# Reading an Interface Edit by Edit: An Antibody Fv against CheD

The target was probable chemoreceptor glutamine deamidase CheD.

Target sequence: MTADTLALAPIQGFEHINRYWDRQRGIQAAKLLPGDYYVTDRAELITTVLGSCVAACVYCPGTGAGGMNHFMLPHTDHARFVSPEERCLSRASRYGNFAMEFLINGVLRYGGCRRDLQVKLFGGASVVANLGGVGVSNVEFVLAYVEREGMALVSYDLGGVFPRKIVFDPRTGSVKLKNLEQLTNDTIVRRESSYQQIVNGMAPEGSVELFTG

Starting antibody Fv, with heavy chain (HC) and light chain (LC) each numbered sequentially from 1: VH: EVQLQESGPSLVKPSQTLSLTCSVTGDSSSSNPWSWIRKFPGNKLEYMGYIFSSGKAYYHPSLKSRISITRDTSKNQYYLQLNSVTTEDTATYYCASFLLDVWGAGTTVTVSS VL: DIVLTQSPATLSVTPGDSVSLSCRASQSVSKFLHWYQQKSHESPRLLIKYATTLESGIPSRFSGSGSGTDFTLSINSVETEDFGMYFCQQSRKKPRTFGGGTKLEIK

Folding the sequences together gives this model.
């Protein structure tokens, strides 16, 4: 439900994103689920809850535009590529690159250039119900991506054992973060497991539906 | 709110192994990876390497034959070993965040007979 | 390894002077050049990241400029608390390297 009195119209390509009125902050917000991204230059916030998934927040100070994604890597079929310098085209690397490229290109459609972008990274927790190293792989990917692509990593909050709620203001680049120490991992794990099965079951070329905006 | 504290011996004899611990407290569980840096007498700084929480580490090439960086995630501790030390390894050793925006207090290690 | 050459090695000034510290890289580091301050008996403190971005909590009298191989840290109207060592550091290529430092001291 779009429950605001001065609701901004849905942005073309992002009609499926759940938008709501944040009464505490007096502003519209877009909520991202796993696999979503959203880009805007308008007076609205972007929020998400992260378990083992990662989010990149990308901000362009010159245009006041920014965006956020929410993703995890699909399962890789071997661990031979353990270093950013040894990167090779794996299914996981292609999917992760697309998640980042759609976000970055979305922000740049508002103007500016790649070298002006500021990046903040979040997520990648090792939640109890999912004892594997999924969060660790997501963290290593996203740090390696930013380093390889020559992007300015301004701050990060990665790893750990607690889910995170983050609220991003794309006009300023500001991110507020809360660890969710008392929430059960069950709901977050179920969402991420459903997303993981979708991502693991698709070809790298078939991930377009997750990034069309 | 992240706090880093180095600990270990202040004196090590030549040819022995230097072992240091970095203890990470505060909101530290969210930061990854962690770095080791040393500062020699004369104010020369050397970035020694870093480690992801997965255990994957990267080392300065000149140290690769002698250095090991490991961790214990249950204790939120990160360890530096430097084998076969000489007096030229005398330095103040720091642990720091990956972006080098948070540093420990440092620990001075003298390598002397 | 990318060598960072800082000049001058020592800079003697009186409080209120404005100064510039130089860092030159042996090859391009784009904007991946950072500036640190270290006072006696303290750990290094990040001042400027990515050549020009002031770290939160750092006074606005500090500023950075440059890209590629030539970088400058400027301090507008030096205060007594600013005396100490200043280092540049590059993060473009592994291994990350530091400059040799500039000592800012009272004249």

Structures and binding outcomes alike were computed, not measured, so every gain, loss or tie in binding below is a prediction.

## Round 1: HC Ser30Asn + LC Lys49Gly

The starting design served as the first template, and this round changed one residue in each chain. It was HC Ser30Asn + LC Lys49Gly that was being evaluated, and the resulting binder was predicted to be a looser binder of the target than the template.

In the template, HC Ser30, in the first heavy-chain loop (CDR-H1), only grazed the target's Asp157. LC Lys49, a framework residue, did more: its side chain hydrogen-bonded to the backbone of the target's Val154. Glycine has no side chain with which to make that bond, which may explain part of the loss. The variant's own placement on the target was not reliable, and the two edits were never separated. Neither was carried forward.

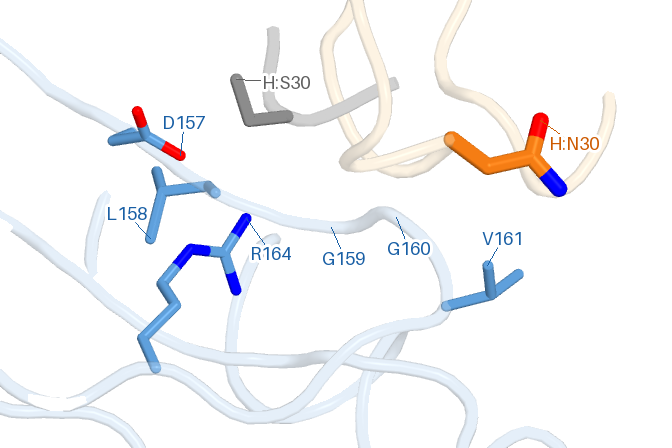
Close-up of HC Ser30Asn laid onto the earlier design's pose, with the old side chain in gray, the new one in orange, and target residues including Asp157, Gly159 and Gly160 in blue. These views use one predicted model apiece and draw its polar contacts as dashes; the text counts only contacts that most of the models share.

## Round 2: LC Lys31Asp + LC Tyr50Leu + LC Lys94Tyr

All three edits fell in the light chain, one in each of its loops. For LC Lys31Asp + Tyr50Leu + Lys94Tyr, the model expected binding to fall, and by a wide margin.

LC Lys31 (CDR-L1) had hydrogen-bonded through its side chain to the backbone of the target's Arg115. LC Tyr50 (CDR-L2) had packed against Ala152 and Leu153 of the target while its side chain bonded to the backbone of Leu153. LC Lys94 (CDR-L3) had lain against the target's Glu147. With the edits in place, the model could not settle any of the three residues with confidence. Leucine is greasy but cannot hydrogen-bond through its side chain, so the lost link to Leu153 may have contributed. With three changes at once, the blame cannot be divided. The template stayed as it was.

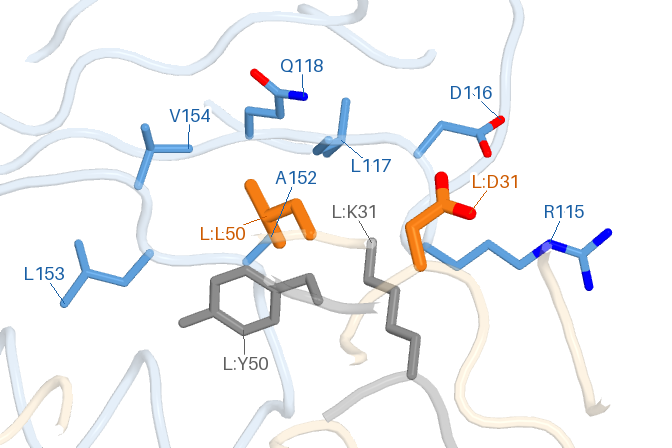
Close-up of LC Tyr50Leu and LC Lys31Asp, with target residues including Arg115, Ala152, Leu153 and Val154.

## Round 3: HC Ser30Arg + HC Tyr50Arg + LC Lys94Met

This round placed arginine at two heavy-chain positions and removed a charge from the light chain. In comparison to the template, the binder carrying HC Ser30Arg + HC Tyr50Arg + LC Lys94Met showed a predicted gain in affinity for the target.

HC Tyr50 (CDR-H2) had made no steady contact; HC Arg50 formed a salt bridge with the target's Glu147. LC Met94 still packed on that same glutamate, as the lysine had. HC Arg30 only skimmed Tyr156, Asp157 and Leu158. Nearby, HC Phe52 extended its packing to the target's Ala144, and HC Phe98 reached Leu143 and Glu147. The likeliest reason is the pairing of opposite charges at Glu147, though the edits were not tested singly. All three entered the template.

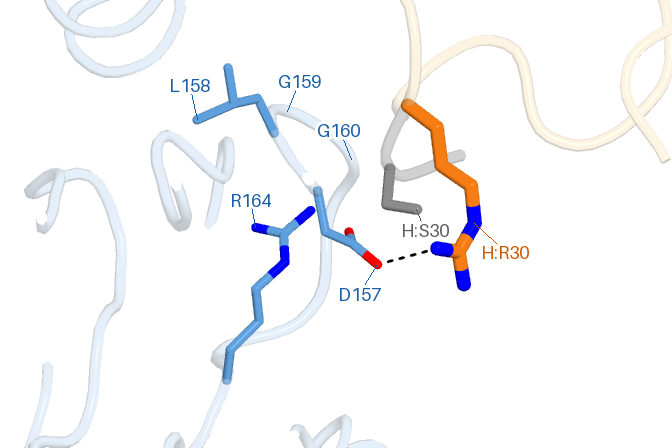
Close-up of HC Ser30Arg, with target residues including Asp157, Leu158 and Gly160.

## Round 4: HC Phe52Tyr + LC Lys31Arg + LC Tyr50Ile

Here two edits were conservative, and the third swapped an aromatic residue for an aliphatic one. It was HC Phe52Tyr + LC Lys31Arg + LC Tyr50Ile that was being evaluated, and the resulting binder was predicted to be a much looser binder of the target than the template.

HC Phe52 (CDR-H2) had packed on the target's Glu140, Leu143 and Ala144. LC Lys31 by now only brushed Arg115 and Asp116, while LC Tyr50 kept its packing on Ala152 and Leu153 and its bond to the backbone of Leu153. None of the replacements was placed reliably. Tyrosine keeps phenylalanine's ring but adds a polar hydroxyl, which may have suited the greasy Leu143 and Ala144 less well. That remains a guess, since three edits came together. None was kept.

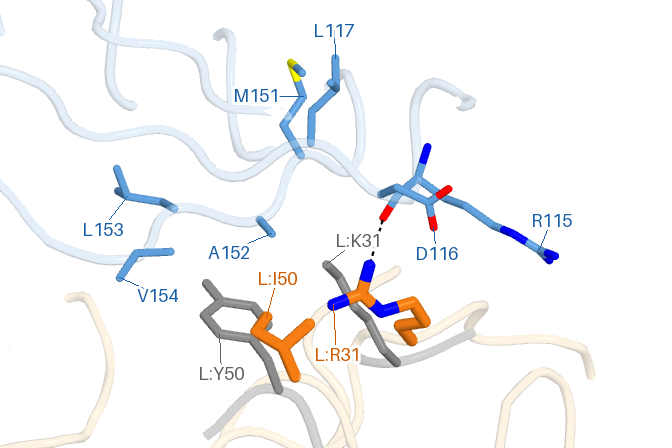
Close-up of LC Tyr50Ile and LC Lys31Arg, with target residues including Arg115, Ala152, Leu153 and Val154.

## Round 5: HC Ser31Asp + HC Phe98Ile

Both edits were in the heavy chain, one in CDR-H1 and one in CDR-H3. For HC Ser31Asp + Phe98Ile, the model expected binding to fall sharply.

HC Ser31 had no steady contact to lose. HC Phe98 packed on the target's Leu143, Glu147 and Leu153, a central set of contacts. Isoleucine is also hydrophobic, but it is smaller and has no aromatic ring, so it may have filled that space poorly. The new charge at HC 31 could have mattered too, and no variant told the two apart. The template was unchanged.

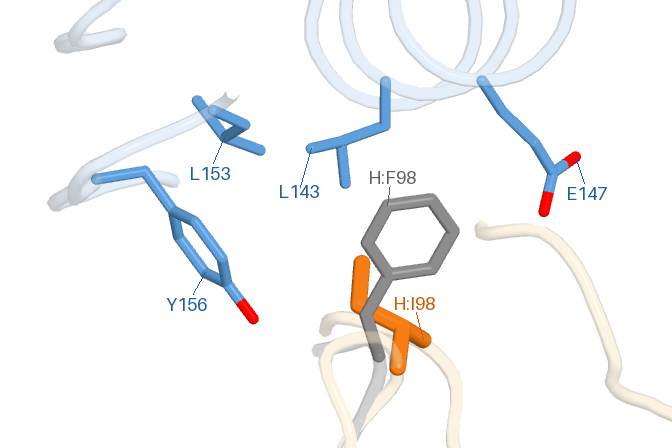
Close-up of HC Phe98Ile laid onto the earlier design's pose, with the target's Leu143, Glu147, Leu153 and Tyr156.

## Round 6: HC Leu99Asn + LC Tyr50Ile

This round put a polar residue into CDR-H3 and brought isoleucine back to LC 50. In comparison to the template, the binder carrying HC Leu99Asn + LC Tyr50Ile showed a predicted gain in affinity for the target.

HC Leu99 had packed on the target's Leu153 and Tyr156. HC Asn99 kept the contact with Tyr156, and its side chain hydrogen-bonded to the backbone of Leu153. At LC 50, isoleucine gave up tyrosine's bond to Leu153 and packed on Ala152 and Val154 instead. LC Arg92 now sat close to the target's Arg115, two like charges together. The new bond from asparagine, which leucine could not make, is a plausible source of the gain, but the edits were not isolated. Both were carried forward.

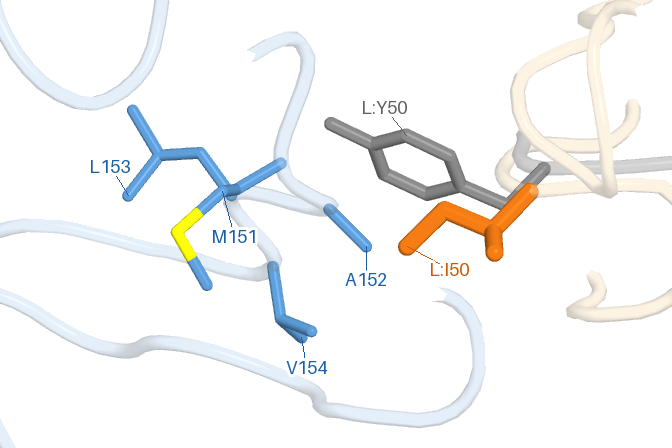
Close-up of LC Tyr50Ile, with the target's Met151, Ala152, Leu153 and Val154.

## Round 7: LC Ile50Tyr + LC Arg92Gln

One edit restored the original tyrosine, and the other removed the positive charge near the target's Arg115. It was LC Ile50Tyr + Arg92Gln that was being evaluated, and the resulting binder was predicted to be a much looser binder of the target than the template.

LC Ile50 had packed on Ala152 and Val154, and neither new side chain was placed with confidence. The old contacts do not explain this result: tyrosine had served at LC 50 before, and losing a like charge beside Arg115 should, if anything, have helped. Both edits were set aside.

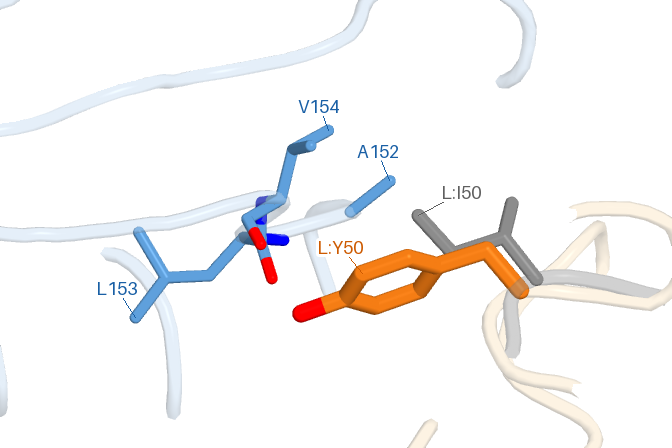
Close-up of LC Ile50Tyr laid onto the earlier design's pose, with the target's Ala152, Leu153 and Val154.

## Round 8: LC Phe32Gly + LC Ile50Tyr + LC Arg92Gln

The previous pair returned, this time with a third edit in CDR-L1. For LC Phe32Gly + Ile50Tyr + Arg92Gln, the model expected binding to rise.

LC Phe32 had packed on the target's Gly150, Met151 and Ala152; LC Gly32 touched nothing steadily. Yet LC Tyr50 now packed on Ala152, Leu153 and Val154 and regained its side-chain bond to the backbone of Leu153, while LC Gln92 packed on Gly150. Because only Phe32Gly separated this round from the one before, it accounted for the predicted difference between them. Glycine's small size may have made room for its neighbors. All three edits joined the template.

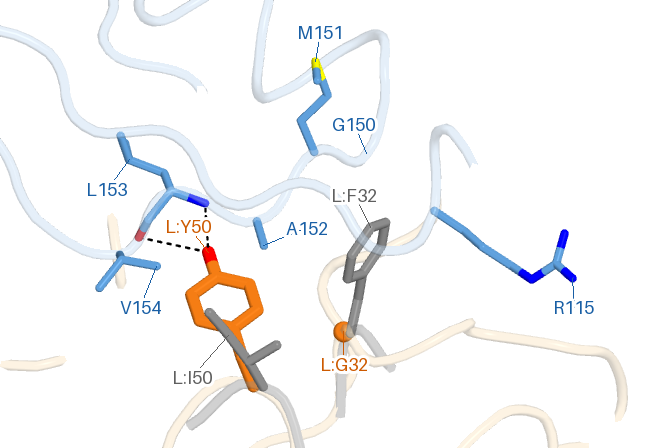
Close-up of LC Ile50Tyr and LC Phe32Gly, with target residues including Gly150, Ala152, Leu153 and Val154.

## Round 9: HC Ser53Ile + LC Tyr50His

This round added a greasy residue to CDR-H2 and tried histidine at LC 50. In comparison to the template, the binder carrying HC Ser53Ile + LC Tyr50His showed about the same predicted affinity for the target.

HC Ser53 had only grazed the target's Val136, whereas HC Ile53 packed on it, and the backbone of HC Ser54 gained a hydrogen bond to Glu140. LC His50 kept Ala152 and Val154 but lost both the packing on Leu153 and the bond to its backbone. Gains on one side may have offset losses on the other. With no clear advantage, neither edit was carried forward.

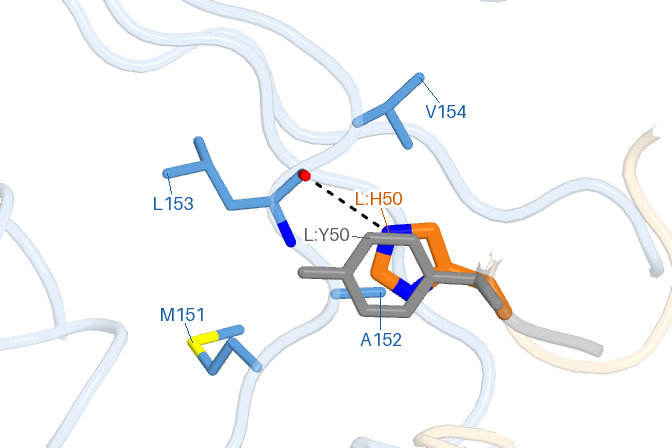
Close-up of LC Tyr50His, with the target's Met151, Ala152, Leu153 and Val154.

## Round 10: HC Ser54Asn + HC Asn99Arg

Both edits replaced heavy-chain residues that were already hydrogen-bonding. It was HC Ser54Asn + Asn99Arg that was being evaluated, and the resulting binder was predicted to be a far looser binder of the target than the template.

HC Ser54 had bonded to the target's Glu140, and the side chain of HC Asn99 to the backbone of Leu153. Neither replacement found a dependable position. Both were larger than the residues they replaced, so crowding is a reasonable suspicion, though the edits were not separated. The template kept its serine and asparagine.

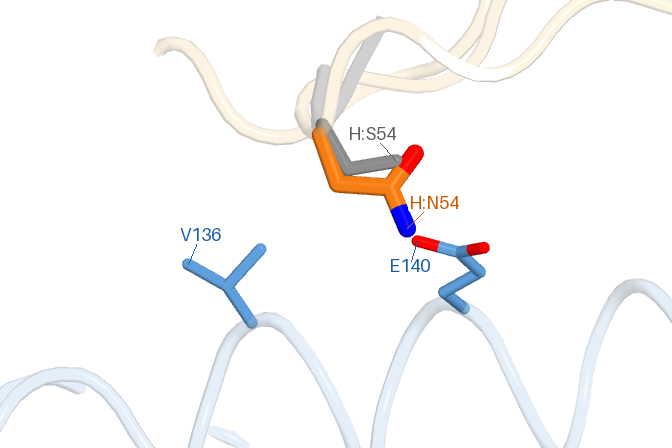
Close-up of HC Ser54Asn laid onto the earlier design's pose, with the target's Val136 and Glu140.

## Round 11: HC Ser31Gly + LC Lys31Arg

Position 31 changed in both chains. For HC Ser31Gly + LC Lys31Arg, the model expected binding to rise.

HC Ser31 had lightly touched Val136, Val139, Gly159 and Gly160 of the target; HC Gly31 touched only the two valines. LC 31 had no steady contact before or after. The improvement appeared in the neighbors: HC Arg30 formed a backbone-to-backbone hydrogen bond with Gly160, the side chain of HC Asn32 bonded to the backbone of Leu158, and HC Asn99 packed on Tyr156. Losing the serine side chain may have let the loop sit closer, though the light-chain edit was not ruled out. Both edits entered the template.

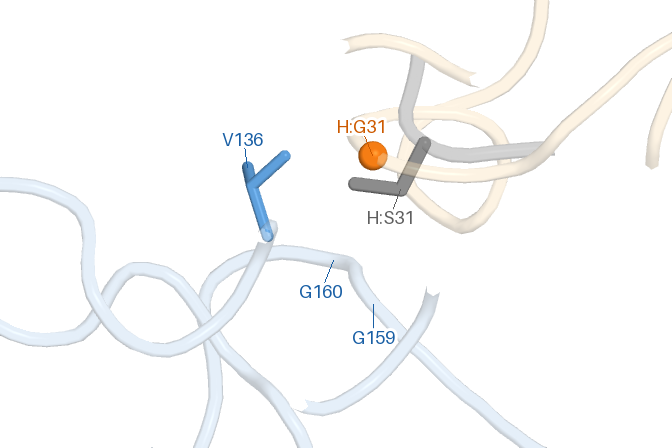
Close-up of HC Ser31Gly, with the target's Val136, Gly159 and Gly160.

## Round 12: HC Ser54Tyr + LC Ser30Gly

This round enlarged one serine and trimmed another to glycine. In comparison to the template, the binder carrying HC Ser54Tyr + LC Ser30Gly showed a large predicted loss of affinity for the target.

HC Ser54 had hydrogen-bonded to the target's Glu140, while LC Ser30 merely skimmed Arg115. Neither new residue was modelled with confidence. Tyrosine is far bulkier than serine and may not have fitted beside Glu140, but the pair was tested only together. Neither edit was kept.

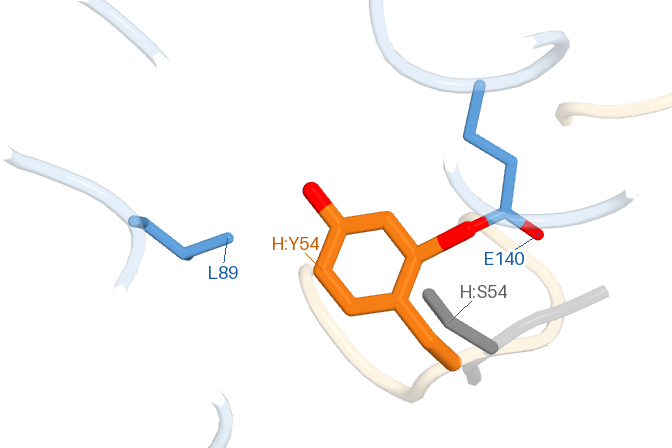
Close-up of HC Ser54Tyr, with the target's Leu89 and Glu140.

## Round 13: HC Phe52Gln + LC Tyr50Phe + LC Met94Ala

Three contacting residues changed at once. It was HC Phe52Gln + LC Tyr50Phe + LC Met94Ala that was being evaluated, and the resulting binder was predicted to be a much looser binder of the target than the template.

HC Phe52 had packed on Glu140, Leu143 and Ala144. LC Tyr50 had packed on Ala152, Leu153 and Val154 and bonded to the backbone of Leu153, and LC Met94 had covered Glu147. Each replacement lacked something its predecessor had used: glutamine the ring, phenylalanine the hydroxyl, alanine the bulk. Any of these may have mattered, and the round could not say which. The template stood.

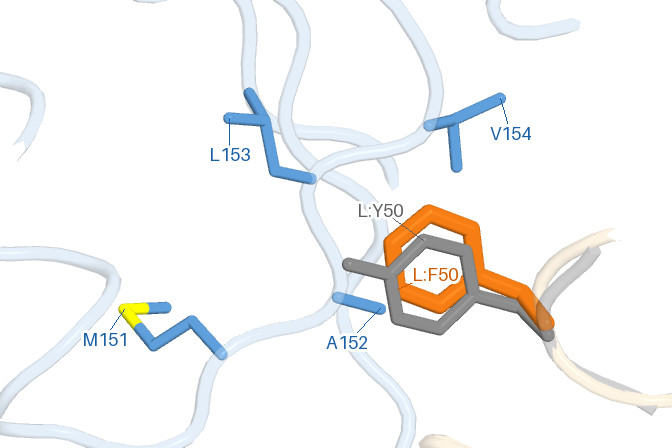
Close-up of LC Tyr50Phe laid onto the earlier design's pose, with the target's Met151, Ala152, Leu153 and Val154.

## Round 14: HC Pro33Phe + LC Gln92Ser

One edit enlarged a CDR-H1 residue, and the other shortened a CDR-L3 side chain. For HC Pro33Phe + LC Gln92Ser, the model expected binding to fall steeply.

HC Pro33 had packed on the target's Leu143; HC Phe33 kept that contact and added Val139. LC Gln92 had packed on Gly150 and bonded to its backbone, but LC Ser92 only brushed it. The whole pose shifted, and the contacts from HC Arg30 to Gly160, HC Asn32 to Leu158 and HC Asn99 to Tyr156 disappeared. The bulkier phenylalanine may have pushed the binder out of place, though the shorter serine could also have contributed. Neither edit was carried forward.

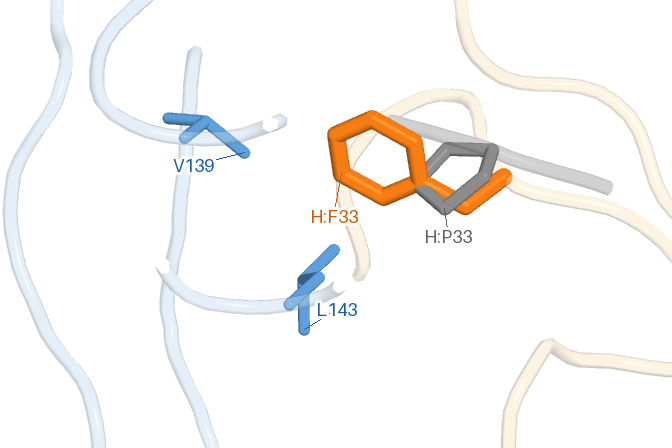
Close-up of HC Pro33Phe, with the target's Val139 and Leu143.

## The Best Design

The best design overall was the template from Round 11, predicted to bind far more tightly than the start. It carried HC Ser30Arg, Ser31Gly, Tyr50Arg and Leu99Asn, and LC Lys31Arg, Phe32Gly, Arg92Gln and Lys94Met. LC 50 had returned to its original tyrosine.

Final sequence: VH: EVQLQESGPSLVKPSQTLSLTCSVTGDSSRGNPWSWIRKFPGNKLEYMGRIFSSGKAYYHPSLKSRISITRDTSKNQYYLQLNSVTTEDTATYYCASFNLDVWGAGTTVTVSS VL: DIVLTQSPATLSVTPGDSVSLSCRASQSVSRGLHWYQQKSHESPRLLIKYATTLESGIPSRFSGSGSGTDFTLSINSVETEDFGMYFCQQSQKMPRTFGGGTKLEIK

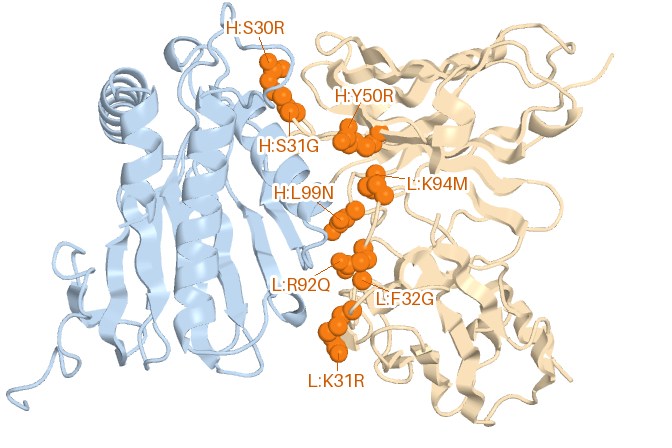
The whole final complex, with the target in pale blue, the binder in pale orange, and the side chains that differ from the start as orange spheres.

## What This Target Wants from a Binder

The predictions favor a greasy, aromatic heavy-chain core against the target's Leu143: phenylalanine at HC 52 and HC 98, with compact proline at HC 33. Every substitute tried there came in a losing combination. Around that core, they favor arginine at HC 50 to pair with Glu147, small serine at HC 54 to bond with Glu140, and asparagine at HC 99 to reach the backbone of Leu153. Glycine at HC 31 accompanied better contacts from its neighbors.

In the light chain, they favor tyrosine at LC 50, which combines packing with a hydrogen bond. That preference is not absolute: isoleucine appeared in one improved design, and histidine in one that tied. Glycine at LC 32 has the clearest support, at least alongside Tyr50 and Gln92. Glutamine at LC 92, methionine at LC 94 and the original lysine at LC 49 complete the surface. LC 31 remains unresolved, since arginine there appeared in both a loss and a gain.

The predictions advise against bulk at HC 54 and HC 33, polar replacements at HC 52, and loss of the ring at HC 98. Most of these warnings come from combined edits, so they are best held as working hypotheses. A new contact is also no guarantee of a gain: HC Phe33 added one while the surrounding interface came apart.